A nanobody against a bacterial ABM domain protein

The target is a bacterial ABM domain-containing protein, or possibly one domain of it: MEVFCVTVEYEGVRPSDNYTSFTLWATLEGARRALKQERKDILKKPGWSEDTIEADEDDRFSATIDEYYSESYNVTISKEPVHE

The starting binder is a nanobody of 126 residues: QVQLVESGGGLVQAGGSLRLSCAVSGRTSSTALLGWFRQAPGKEREFVATIVTIIDKTLYADSVKGRFTISRDTAKNMVFLQMNSLKIEDTALYYCAVAERALGVVLNRPESYDYWGQGTQVTVSS

Structure prediction before any mutation:
């Protein structure tokens, strides 16, 4: 039996702006919906667009801005075995 | 009801180490997350570390990775936080927290945790 973890990682211009978010889902479909929602929310932010995308898959999304300073988002789904 | 009591806080020099303990009592058969948070004066409560019991996995805030280790003793209902290479920025009131559910919640947000201790103060001096 498995569960699915959606990890959102943001690396900002300043280290103090960095964050990570973790959510756990019972199904791969639920995790994929969560990833798609994160993709939508990221691309609405000023400076982020489809031109900034580096990976755009069912279980992985990443985007980067690096003109003056490097900023990135990474959203991944990982499969986790349930213990017991 | 679940009760949480933290201990092990104190004054320590930068670069030093402390080990925090959390005694978990009451109805504990449904503990999905066992975590540590901290709150510095004038700041919001921030995530430090959690154990996700159903997958037996630990998660850490980026600011403490490599320096802090969360662990538990299931038989004694204890949760621990080993804090090494302490920095002045680690000064805070440290809280133990428990959540009954791990699915459908954000694992590193205080709002996802159901029970909280009163906290133990950690003060790091230069």
């Amino acid at each position: 039996m498995e569960v699915f973890c959606v990890t959102v990682e943001y690396e900002g211009v300043r280290p103090s702006d960095n964050y990570t978010s973790f959510t756990l889902w019972a199904t791969l479909e639920g995790a994929r919906r969560a990833l798609k929602q994160e993709r939508k929310d990221i691309l609405k932010k000023p400076g982020w667009s489809e031109d900034t995308i580096e990976a755009d898959e069912d279980d992985r999304f990443s985007a980067t801005i690096d003109e003056y300073y490097s900023e990135s988002y990474n959203v991944t789904i990982s499969k986790e075995p349930v213990h017991e | 009801q679940v009760q949480l009591v933290e201990s092990g806080g104190g004054l320590v020099q930068a670069g030093g180490s402390l080990r925090l303990s959390c005694a978990v009592s009451g109805r504990t058969s449904s503990t999905a997350l066992l975590g540590w948070f901290r709150q510095a004066p004038g700041k919001e409560r921030e995530f430090v570390a959690t154990i996700v019991t159903i997958i037996d996995k630990t998660l850490y805030a980026d600011s403490v990775k490599g320096r802090f280790t969360i662990s538990r003793d299931t038989a004694k209902n204890m949760v621990f936080l080993q804090m090494n290479s302490l920095k002045i920025e680690d000064t805070a009131l440290y809280y133990c927290a428990v959540a009954e559910r791990a699915l459908g919640v954000v694992l590193n947000r205080p709002e996802s945790y159901d029970y909280w201790g009163q906290g133990t103060q950690v003060t790091v001096s230069s």

The site has two parts. The binder's CDR3 runs along the target strand from Thr20 to Trp25, making backbone hydrogen bonds. Its CDR2 reaches the target's Glu80 and His83, with binder Lys57 forming a salt bridge to Glu80. Numbering is sequential along each chain.

Nothing here is measured: the structures are computed, and the effect of each change is inferred from how the modelled interface is rated. Each candidate is compared with its parent, the best design so far.

We begin with G104S in CDR3, where glycine makes a backbone hydrogen bond to target Leu24. The result is a large predicted loss. The bond disappears, the pose shifts, and binder Leu103 leaves target Trp25 and Ala26. Serine may disfavor the loop shape that glycine allows.

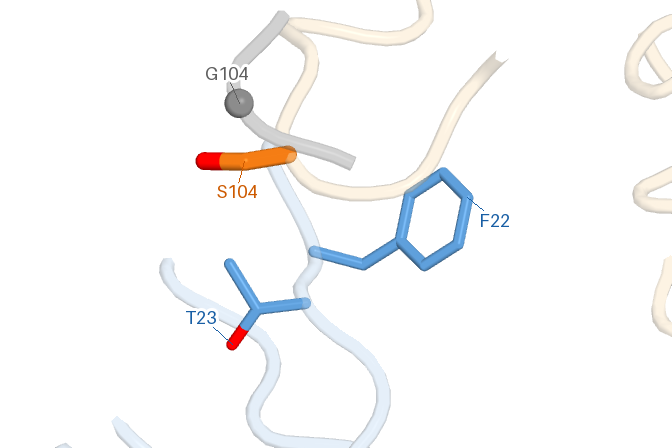
G104S near target Phe22 and Thr23, with the old binder laid onto the new pose, the old side chain gray, the new one orange and the target blue. Dashes in these pictures mark polar contacts in a single prediction; some don't hold up in repeat predictions, and the text doesn't count them.

T53S changes a CDR2 threonine that has no steady target contact. Predicted affinity is essentially unchanged. Serine makes no lasting contact either, so the missing methyl group probably matters little.

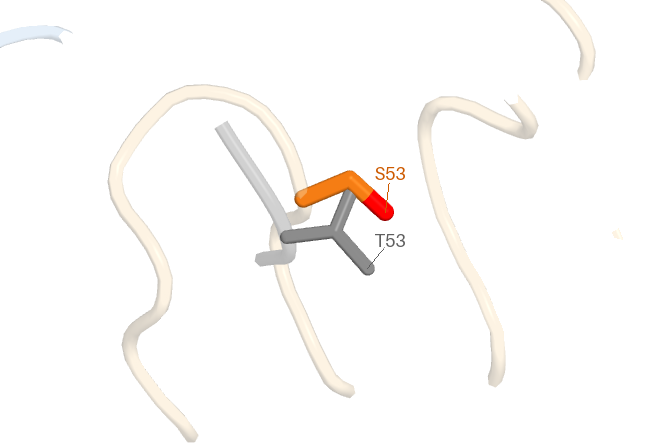
T53S, with no target residue close enough to draw.

G104P returns to the glycine bonded to target Leu24. This candidate is a better predicted binder and becomes the parent. Proline rests against target Trp25, and neighboring binder Val105 takes over the backbone bond to Leu24. Proline's rigid ring may hold the loop in a shape that suits the strand.

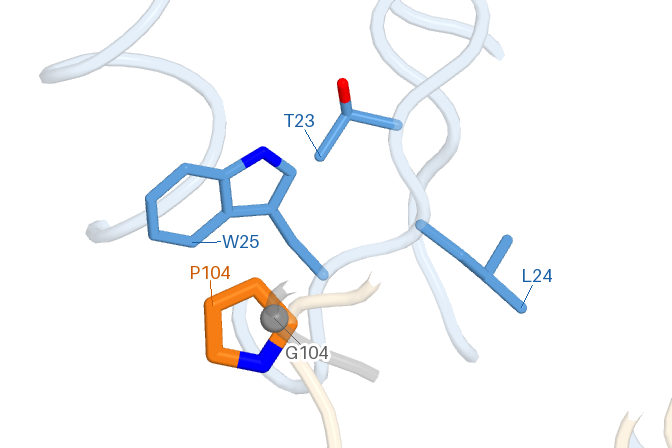
G104P beside target Thr23, Leu24 and Trp25.

Next come I54Y, L103F and V106T together. In the parent, Ile54 touches target Val3 and Leu24 and bonds to the His83 backbone, Leu103 lies against Val3 and Leu24 through Ala26, and Val106 touches Thr23. Predicted affinity increases, and all three carry forward. Tyr54 keeps the backbone bond and sits against Val3 and Val82, Phe103 keeps leucine's partners, and Thr106 hydrogen-bonds to Thr23. The aromatic rings may fill this nonpolar surface better, but no single change can take the credit.

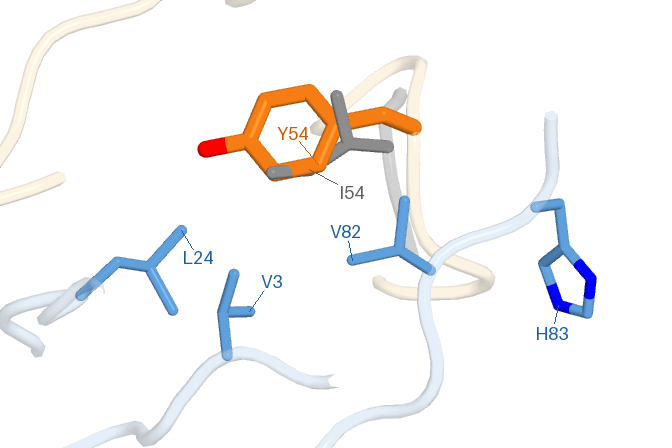
I54Y among target Val3, Leu24, Val82 and His83.

L59Y replaces a CDR2 leucine that leans on target Phe22. We get a predicted gain and a new parent. Tyrosine stays on Phe22, while binder Asp62, in the framework, gains hydrogen bonds to target Thr20. Aromatic contact may settle this edge of the binder and bring Asp62 within reach.

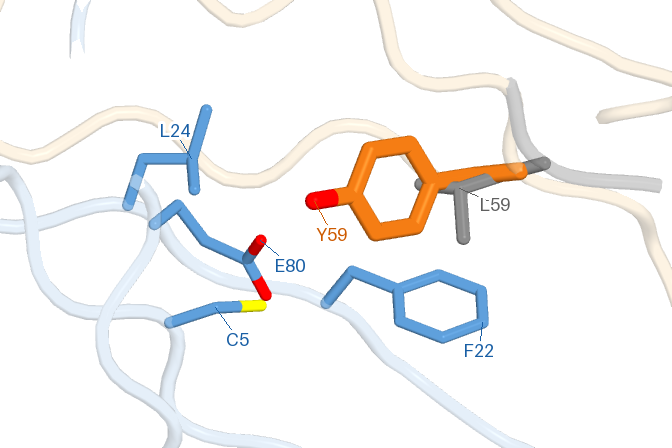
L59Y with target Cys5, Phe22, Leu24 and Glu80.

Now consider I55L, F103I and P104M. Ile55 contacts target Glu80 and Val82, Phe103 covers Val3 and Leu24 through Ala26, and Pro104 meets Trp25. The candidate is a poorer predicted binder. Leu55 adds contacts with Val3 and Leu24, and Met104 still reaches Trp25, but Ile103 only grazes the surface. Losing the phenyl ring or proline's rigidity could be responsible.

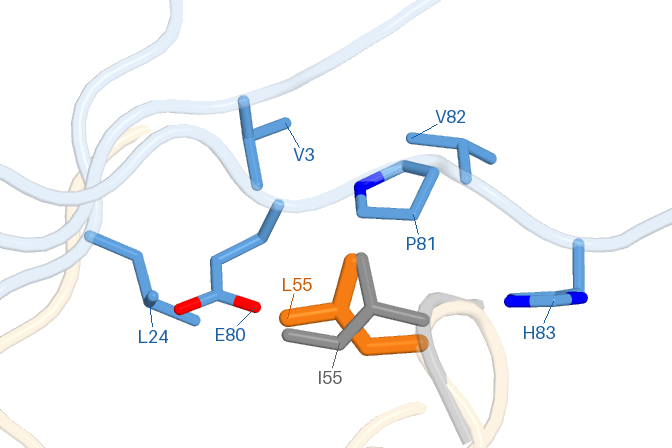
I55L near target Val3, Leu24, Glu80 and Val82.

I55R alters only the isoleucine lying against target Glu80 and Val82. Predicted affinity decreases sharply. Arginine bonds to the target's Pro81 backbone, but the pose moves, breaking the Lys57 salt bridge and Tyr54's bond to His83. A long, charged side chain seems to fit poorly here, even with a glutamate nearby.

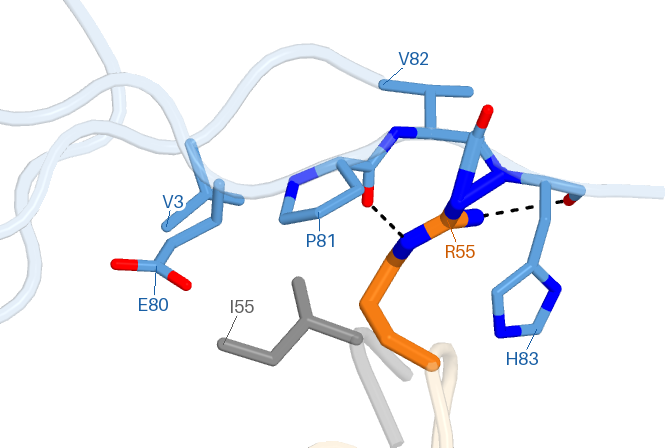
I55R beside target Glu80, Pro81 and Val82.

Another candidate combines I55L, P104F and L107F. Ile55 and Pro104 have the contacts we just saw, and Leu107 both touches target Phe22 and bonds to its backbone. The predicted loss is large. Yet the new residues keep those partners and add others, including a backbone bond from Phe104 to target Leu24. Binder Asp62 does lose its bond to the Thr20 backbone, but the contacts hardly explain so big a drop.

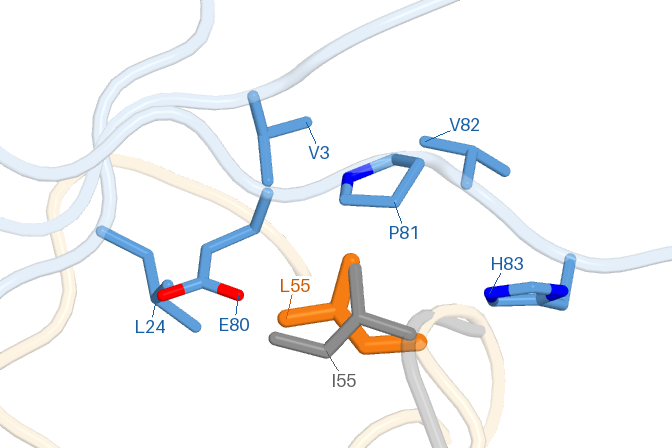
I55L with target Val3, Glu80 and Val82.

With Y54H, we replace the ring that sits on target Val3 and Val82. This is a much poorer predicted binder. Histidine keeps the His83 backbone bond and adds a hydrogen bond to target Glu84, but it leaves both valines, and the pose shifts. The new polar contact apparently cannot replace that nonpolar packing.

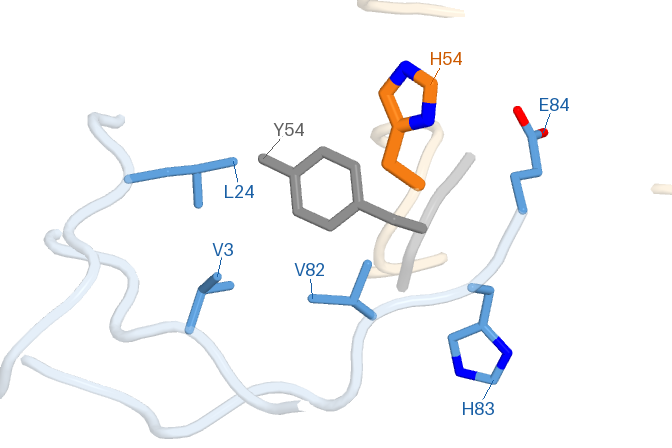
Y54H near target Val3, Val82, His83 and Glu84.

T106K swaps the threonine that hydrogen-bonds to target Thr23. Predicted affinity holds about level, and the parent stays. Lysine lies against Thr23 without the bond, which suggests the bond is dispensable.

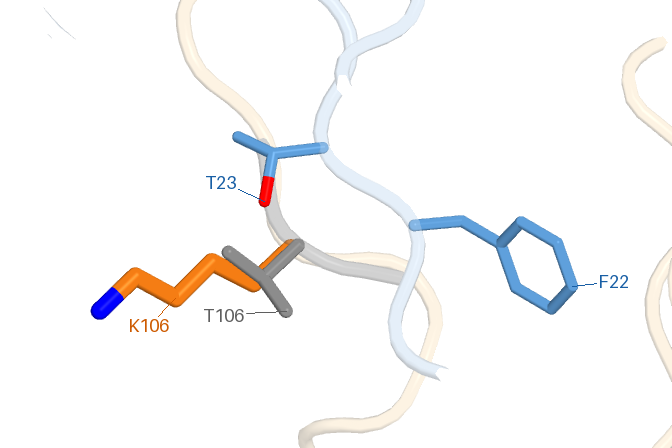
T106K beside target Phe22 and Thr23.

R101K concerns a CDR3 arginine that just brushes target Val82. There is no clear predicted gain or loss, so arginine remains. Lysine forms a salt bridge with target Glu84, but such pairs often add little when exposed to water, as this one may be.

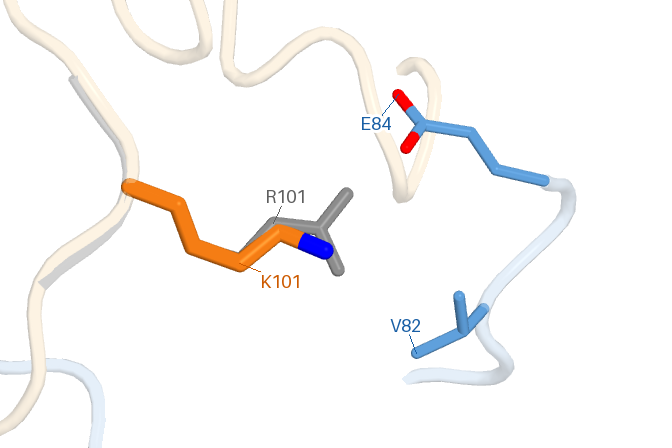
R101K with target Val82 and Glu84.

V52A, Y54P and F103V arrive together. Val52 touches target Leu24, Tyr54 contacts Val3, Val82 and His83, and Phe103 spans Val3 and Leu24 through Ala26. Predicted affinity decreases steeply. In a shifted pose, Ala52 and Val103 land on target Phe22, and Pro54 keeps Val82 and His83 but loses Val3. Shrinking all three side chains probably leaves the nonpolar patch underfilled.

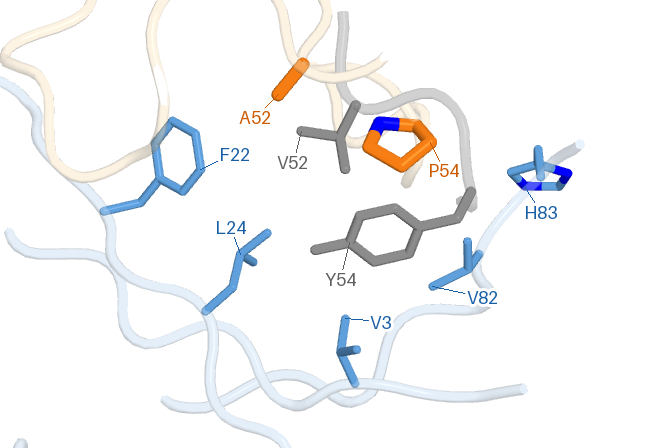
Y54P and V52A near target Val3, Phe22, Leu24 and Val82.

Y59I exchanges the tyrosine resting on target Phe22. The outcome is a predicted loss. Isoleucine still touches Phe22, but binder Asp62 lets go of Thr20. Those bonds are also absent with leucine here, which suggests that tyrosine supports them indirectly.

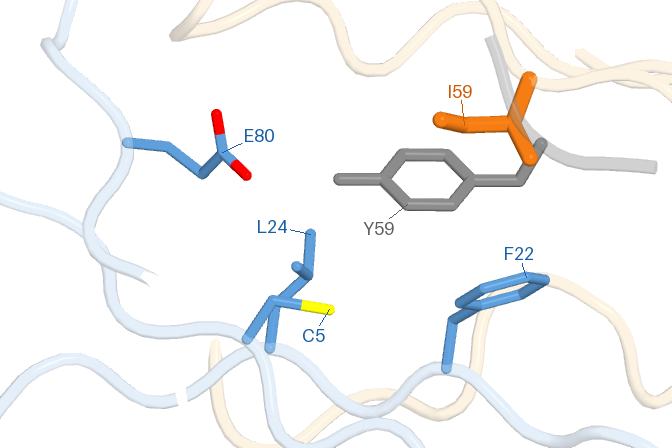
Y59I with target Cys5, Phe22, Leu24 and Glu80.

N108D changes an asparagine that bonds to the backbone of target Thr20 and Phe22 and touches Ser21. Predicted affinity scarcely moves, and the parent is retained. Aspartate keeps the Phe22 bond and trades Thr20 for a hydrogen bond to Ser21, seemingly an even exchange.

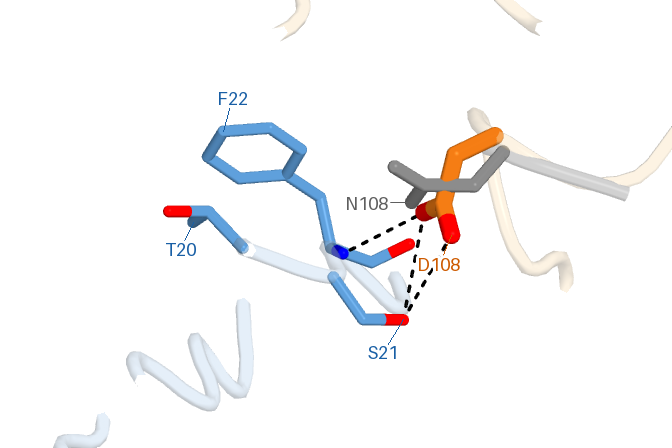
N108D along target Thr20, Ser21 and Phe22.

P104I replaces the proline against target Trp25. It brings a large predicted loss. Isoleucine touches Trp25 and bonds to the Leu24 backbone, but binder Phe103 loses contact with both. Proline's value may therefore lie in shaping the loop and placing its neighbor.

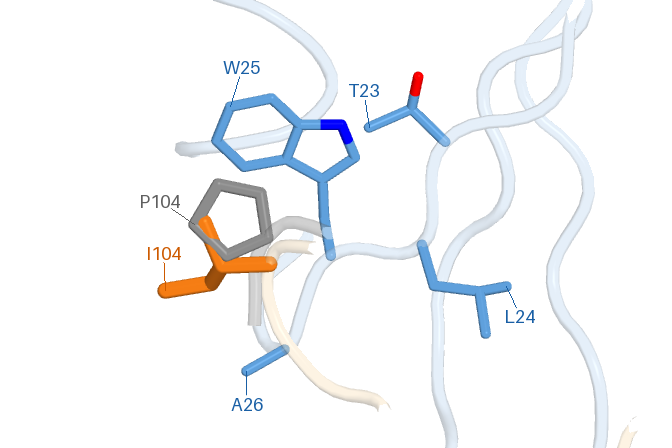
P104I beside target Thr23, Leu24, Trp25 and Ala26.

We turn to Y54N, D56S and Y59W. Tyr54 contacts target Val3, Val82 and His83, Asp56 skims His83, and Tyr59 rests on Phe22. This candidate is a far poorer predicted binder. Asn54 keeps only the backbone bond, Ser56 remains marginal, and Trp59 reaches target Cys5 as well as Phe22. The pose shifts, taking binder Asp62 away from Thr20 and close to the like charge of target Glu11. Lost packing at 54 or extra bulk at 59 could each contribute.

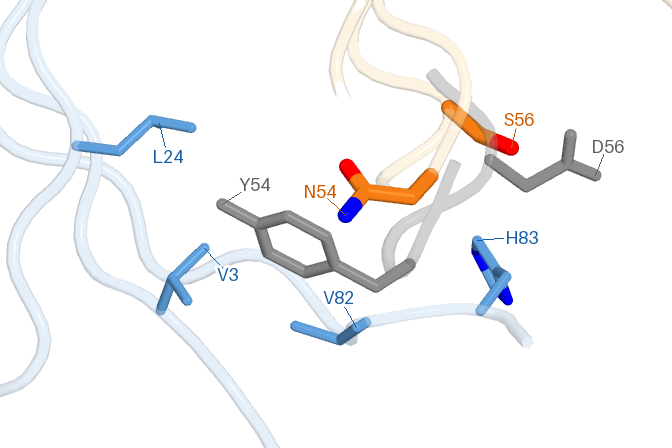
Y54N and D56S near target Val3, Leu24, Val82 and His83.

The best design carries I54Y, L59Y, L103F, G104P and V106T. It is a far better predicted binder than the start, with a confidently modelled interface: QVQLVESGGGLVQAGGSLRLSCAVSGRTSSTALLGWFRQAPGKEREFVATIVTYIDKTYYADSVKGRFTISRDTAKNMVFLQMNSLKIEDTALYYCAVAERAFPVTLNRPESYDYWGQGTQVTVSS

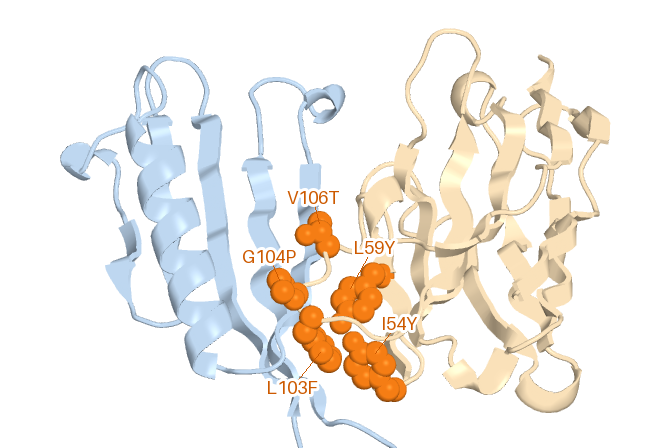
The final complex, with the target pale blue, the binder pale orange and the changed side chains as orange spheres.

So what does this target want? The predictions favor a CDR3 that follows the target strand, with binder Val105 and Leu107 making backbone bonds to Leu24 and Phe22. They favor proline at binder position 104, against target Trp25, and large aromatic side chains at 54 and 103 over the nonpolar patch around target Val3, though the evidence for 103 comes only from combined changes. Tyrosine suits position 59, on target Phe22, with binder Asp62 bonding to Thr20. Nonpolar Ile55 and the Lys57 salt bridge complete the contact at target Glu80.

Binder positions 53, 101, 106 and 108 tolerate the polar swaps tried. The predictions argue against serine or isoleucine at 104, arginine at 55, histidine at 54, isoleucine at 59, and shrinking several nonpolar contacts at once. An added hydrogen bond or salt bridge is not enough to raise predicted affinity, especially if it costs the packing that holds the pose.